# Binding an AlpA family transcriptional regulator

A tyrosine projects from a helix of the target, an AlpA family transcriptional regulator from Sphingomonadaceae. Basic side chains flank it, and a serine-rich loop lies nearby.

Target sequence: MTDPANDRLIPLAEVMNIVGYGKTIIYRWIRQGTFPKPCHPGGSSSRWSEIEVRAWKDAQLAQREAA

Starting minibinder, 93 residues: QSAVDIIADLVGESLAGIVEELGGKSKEYYELKEIFEKNIDEYKRSPKKLAKFVERLIELIDRSDEPSDAGDNFLYNIFVDDKYYNAFQALLQ

The predicted pose of the binder on its target:
Amino acid sequence: MTDPANDRLIPLAEVMNIVGYGKTIIYRWIRQGTFPKPCHPGGSSSRWSEIEVRAWKDAQLAQREAA
Amino acid sequence: QSAVDIIADLVGESLAGIVEELGGKSKEYYELKEIFEKNIDEYKRSPKKLAKFVERLIELIDRSDEPSDAGDNFLYNIFVDDKYYNAFQALLQ
């Protein structure tokens, strides 16, 4: 179960640290609909839900188990 | 507004924002900003040259150790936002 009270809005650098991928591949996946989209607090800064990013990572690891 | 104008405006605004955000840590970005401003008329006449400049900027942002919101927003616009993504794809044709 995800606890929204512990969620953080994280910048791209932290997203990269969590998933281990570079900036351009992350943005390509976002356009393809296969990676969480950021929000834009204040209109210009891209920030991601840490919970959503970690859930994406967990889903990739789960796919490894099923393969 | 033409694809060239859309992308040139984005590049100019993004470089200015990156340089303002990073200050003294922005030497490579400042150099790209000066190159862009010096050659803006040529880029507006040549979609392929403008696209190559965009690729240089993408590469610099991708390898930069200094995070910047303006740089990250530039990447979002080029790869994700429908208006800028479509304009950039048009330059590549």

All structures and effects on binding described here are computed predictions, not measurements.

Initially, Leu75, Tyr76, Phe79 and Val80 on binder helix 4 surround target Tyr27. Binder Asp69 and Asn73 reach the serine-rich loop, while Asp82 and Tyr85 on helix 5 meet target Arg31. Mutations are always in the binder. Each variant is built from and compared with the best design so far, called the reference.

## Helix 4 and its flanks

The first variant, with lysine in place of Ser64, serine in place of Asp69 and glutamine in place of Leu75, is predicted to bind less well. It has no reliable pose, so any explanation is an inference. Serine cannot keep Asp69's salt bridge to target Arg47, and polar glutamine may pack less well than leucine against target Lys23 and Tyr27.

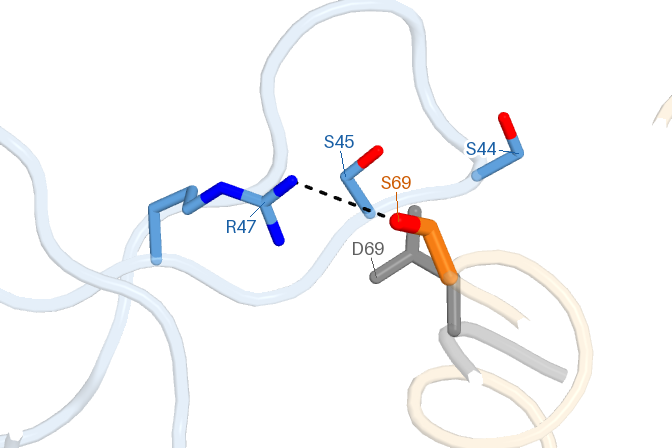
Serine (orange) in place of Asp69 (gray), with target Ser44, Ser45 and Arg47 (blue). Throughout, dashed lines are the polar contacts of just the one model drawn; the text counts only contacts that most of the models share.

Lysine in place of Tyr30, with phenylalanine in place of both Leu75 and Tyr85, ranks far higher for predicted binding. Phe75 keeps leucine's partners and adds target Thr24, suggesting that a ring covers this surface better. Phe85 still rests on target Arg31, and binder position 30 makes no lasting contact. Binder Asp62 and Ser64 gain hydrogen bonds to target Thr24 and Lys23, respectively, while Asp72 loosens its hold. No mutation can be credited alone, and all three enter the reference.

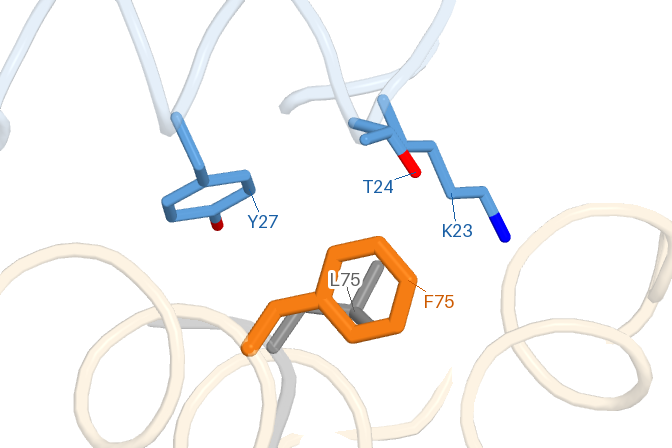
Phenylalanine in place of Leu75, with target Lys23, Thr24 and Tyr27.

Glutamate in place of Phe75, with asparagine in place of Asp82, reduces modelled affinity. Glu75 forms a salt bridge with target Lys23 but leaves Thr24, and Asn82 offers target Arg31 a hydrogen bond instead of a salt bridge. The new charge pairing apparently cannot repay these losses.

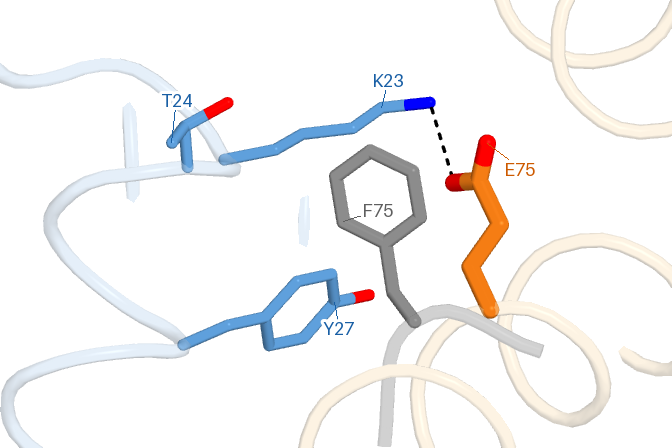
Glutamate in place of Phe75, with target Lys23, Thr24 and Tyr27.

With leucine in place of both Phe75 and Phe85, the target is expected to be engaged far worse. No dependable complex emerges. The rings lay against target Lys23, Thr24, Tyr27 and Arg31, so hydrophobicity alone seems insufficient at one or both positions.

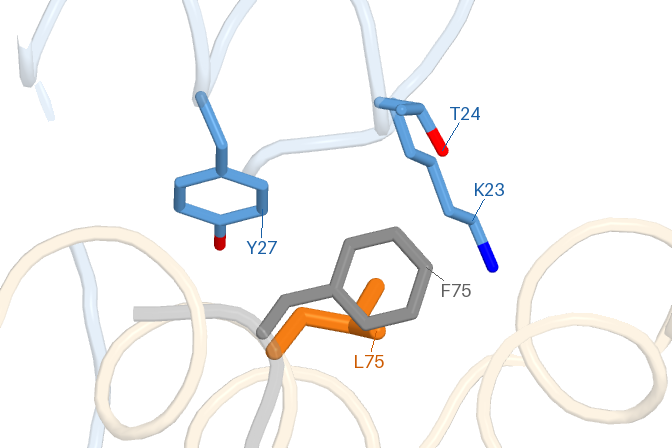
Leucine in place of Phe75, with target Lys23, Thr24 and Tyr27.

Serine in place of Asp72 brings a predicted loss of affinity. Either residue only grazes target Leu12, Tyr27 and Ser46. The effect may be indirect, since binder Asp62 and Phe75 both lose their interactions with target Thr24.

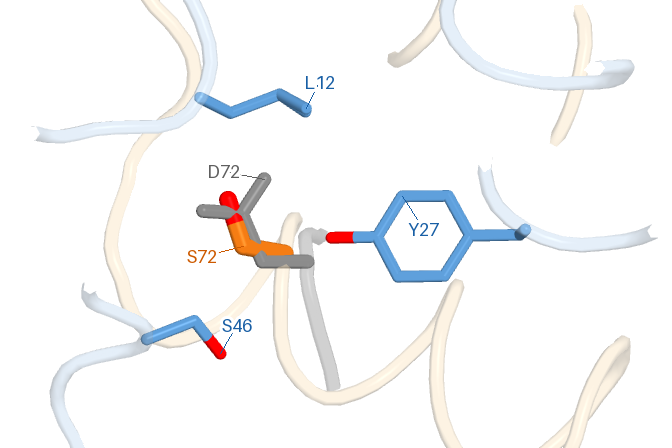
Serine in place of Asp72, with target Leu12, Tyr27 and Ser46.

For isoleucine in place of both Asp62 and Phe79, plus serine in place of Asp69, the prediction is much weaker binding. The pose is uncertain. Isoleucine's side chain cannot reproduce Asp62's hydrogen bond to target Thr24, and its branched shape may poorly replace Phe79's flat contact with target Thr24, Tyr27 and Arg28.

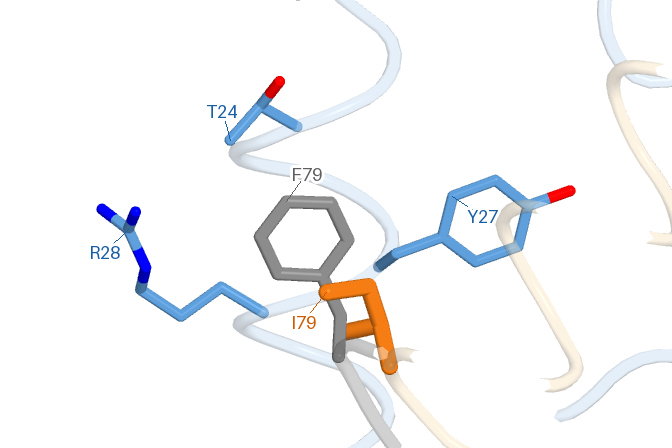
Isoleucine in place of Phe79, with target Thr24, Tyr27 and Arg28.

Set against the reference, threonine in place of Asn73, asparagine in place of Phe75 and methionine in place of Asp82 give far inferior computed binding. The binder cannot be placed reliably. Asn73 touched the target loop only lightly, so losing the ring and the salt bridge to target Arg31 is the likelier cause.

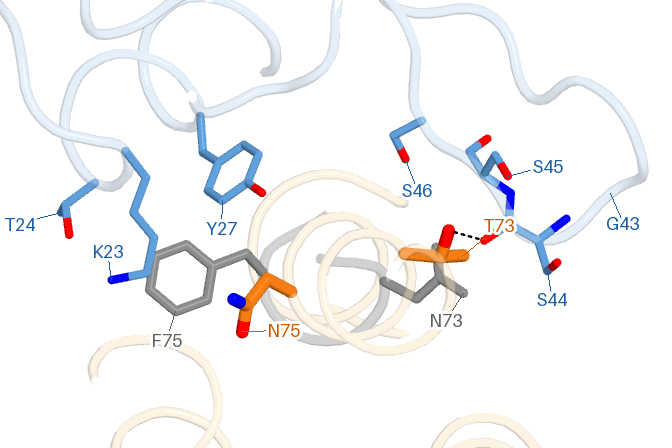
Threonine in place of Asn73 and asparagine in place of Phe75, with target Lys23, Tyr27, Ser44 and Ser46.

## The central patch and the helices behind it

Arginine in place of Ile40 ranks higher for predicted binding and joins the reference. Neither residue at this helix 2 position steadily touches the target, so the contacts do not explain the gain.

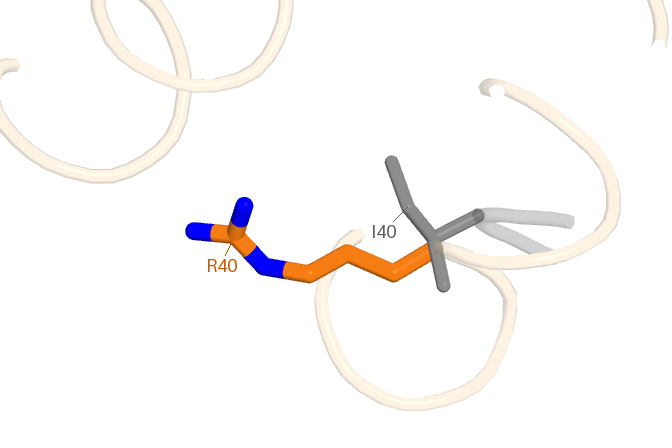
Arginine in place of Ile40, with no target residue close enough to draw.

Tryptophan in place of Val80 sharply reduces modelled affinity and leaves no trustworthy pose. Valine nestles among target Tyr27, Ile30 and Arg31, with a backbone hydrogen bond to the last. The indole is probably too bulky for that space.

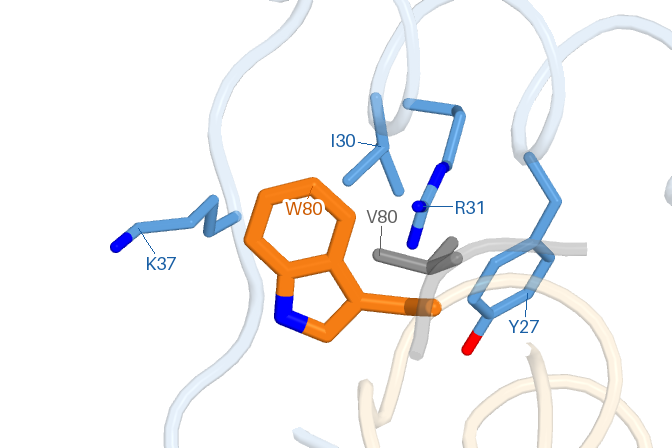
Tryptophan in place of Val80, with target Tyr27, Ile30, Arg31 and Lys37.

With glutamine in place of Phe75 and tyrosine in place of both Phe79 and Asp81, predicted engagement is far worse. The docking is unresolved. Loop residue Asp81 scarcely reached target Arg31, whereas both phenylalanines covered target Thr24 and Tyr27, where added polarity may be costly to bury.

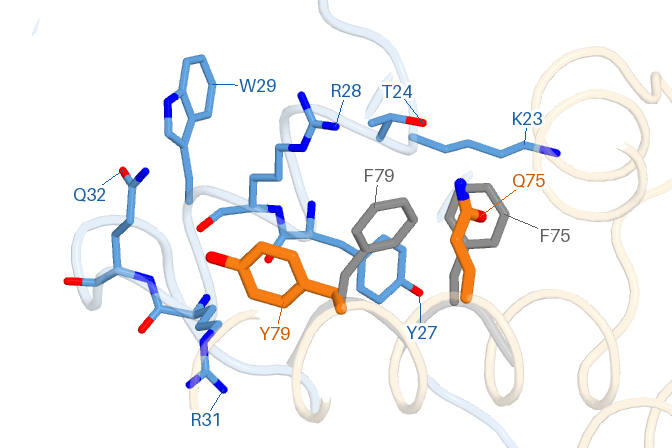
Tyrosine in place of Phe79 and glutamine in place of Phe75, overlaid on the reference pose near target Lys23, Thr24 and Tyr27.

Valine in place of Ile61, with alanine in place of Gly71, yields a predicted affinity gain, and both are carried forward. Val61 on helix 3 keeps the backbone hydrogen bond to target Lys23, and position 71 still makes no steady contact. Alanine favors helices more than glycine does and may stabilize helix 4, but the two effects are not separated.

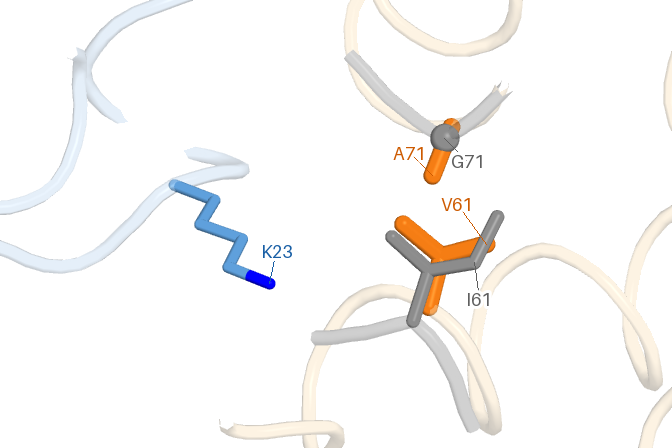
Valine in place of Ile61 and alanine in place of Gly71, with target Lys23.

For tyrosine in place of Phe75, proline in place of Val80 and tryptophan in place of Phe85, the prediction is greatly reduced binding. No convincing arrangement is found. Proline may distort helix 4 where its backbone meets target Arg31, and the enlarged rings may also fit poorly.

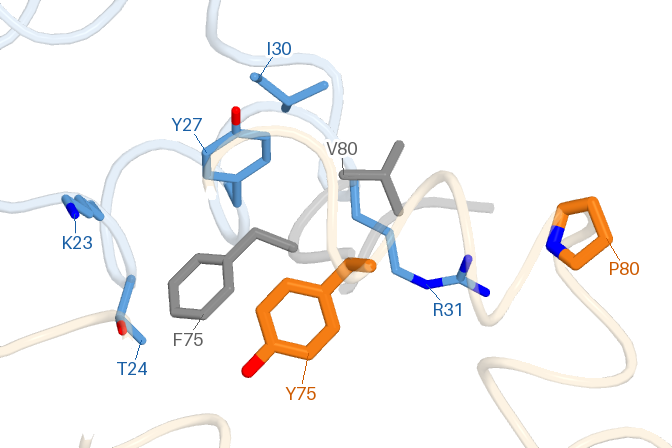
Tyrosine in place of Phe75 and proline in place of Val80, overlaid on the reference pose near target Lys23, Tyr27 and Arg31.

The variant with lysine in place of both Glu20 and Leu92 is about equal in computed binding, and the reference stands. These positions, on helices 1 and 5, lack lasting target contacts before and after.

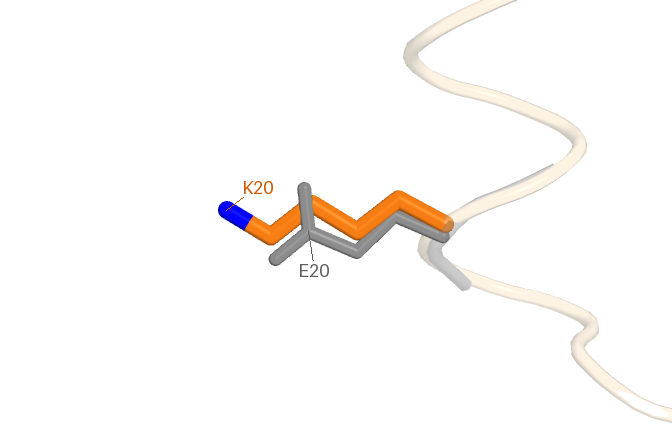
Lysine in place of Glu20, with no target residue within drawing range.

Alanine in place of Val11 ranks roughly level for predicted binding and is not retained. Neither side chain on helix 1 steadily engages the target, which plausibly explains the tolerance.

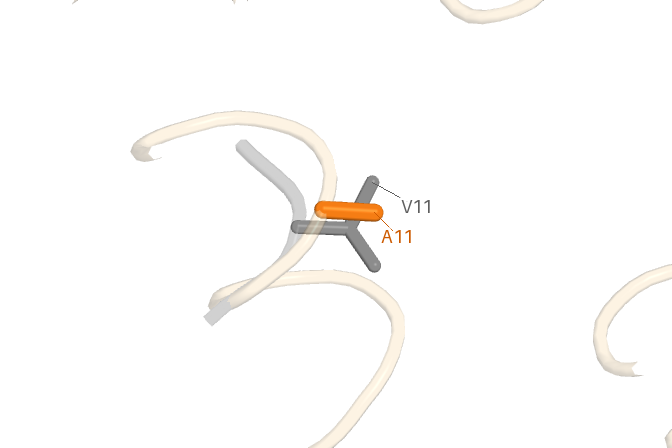
Alanine in place of Val11, with no target residue nearby to show.

## Along the target helix, from Lys23 to Arg31

Leucine in place of Phe85 greatly reduces modelled affinity. Both residues lie against target Arg31, so the contacts alone give no reason. An aromatic face may suit arginine's flat, charged group better than an aliphatic branch does. This mutation could also account for much of the earlier double-leucine result.

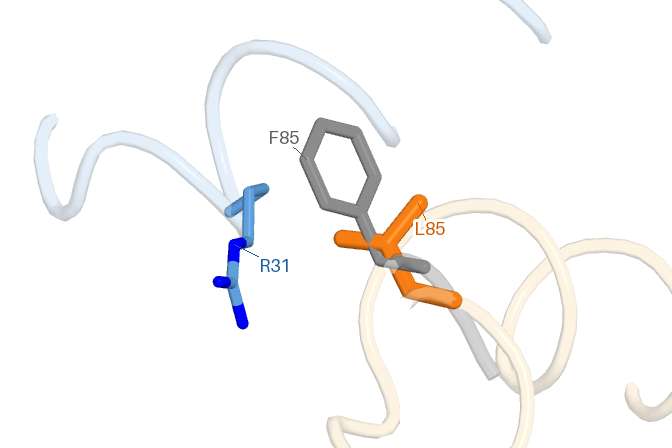
Leucine in place of Phe85, with target Arg31.

With leucine in place of Val61 and serine in place of Asp82, the target is expected to be held far less well. The backbone hydrogen bond to target Lys23 survives, but Ser82 hardly reaches target Arg31. The missing salt bridge is the likelier cause, although leucine may contribute.

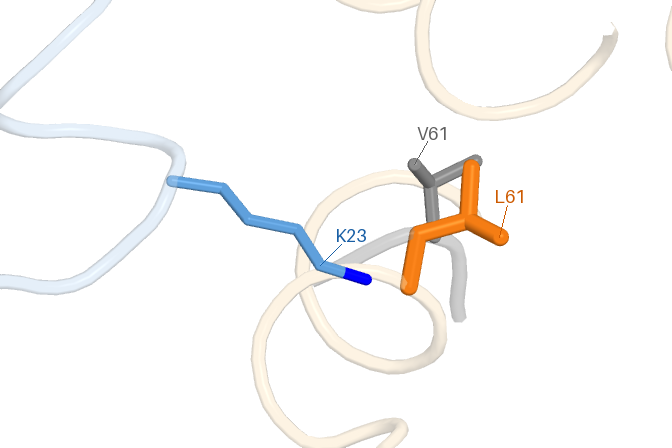
Leucine in place of Val61, with target Lys23.

Tryptophan in place of Phe79, asparagine in place of Asp81 and leucine in place of Phe85 bring a large predicted affinity loss. Trp79 keeps target Tyr27, but it and Phe75 lose target Thr24. Asn81 gives up a faint contact with target Arg31, and Val80 loses its hydrogen bond to that residue. Leu85 is damaging alone, so the cost of the other mutations is unknown.

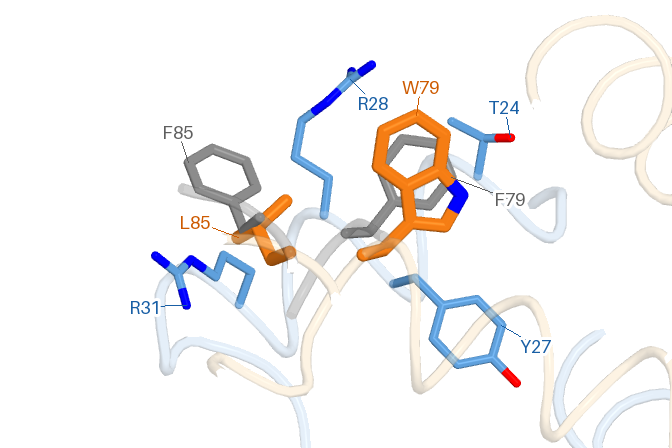
Tryptophan in place of Phe79 and leucine in place of Phe85, with target Thr24, Tyr27, Arg28 and Arg31.

## The whole interface

The best design carries Lys30, Arg40, Val61, Ala71, Phe75 and Phe85. It has a confidently modelled interface and ranks far above the start in predicted binding.

Final sequence: QSAVDIIADLVGESLAGIVEELGGKSKEYKELKEIFEKNRDEYKRSPKKLAKFVERLIELVDRSDEPSDAADNFFYNIFVDDKYFNAFQALLQ

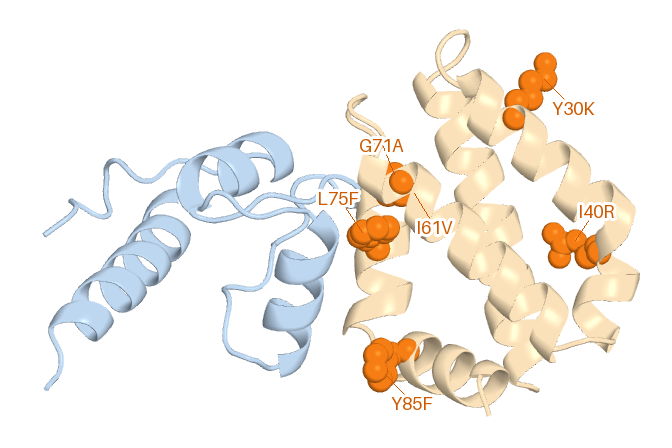
The final complex, with the target pale blue, the binder pale orange and side chains that differ from the start as orange spheres.

The predictions favor a hydrophobic cluster around target Tyr27, built from binder Phe75, Tyr76, Phe79 and a compact Val80. At target Arg31, they favor both an acidic partner, Asp82, and an aromatic one, Phe85. Polar contacts complete the site: binder Asp69 and Asn73 hold the target loop from Ser44 to Arg47, Asp62 hydrogen-bonds to target Thr24, and positions 61 and 64 make backbone hydrogen bonds to target Lys23.

Single mutations argue against great bulk at binder position 80, leucine at 85 and serine at 72. Combined mutations argue, less directly, against polar residues at 75, replacing Phe79 or neutralizing Asp82. Positions outside the contact surface also deserve attention, as the predicted gain from binder Arg40 shows.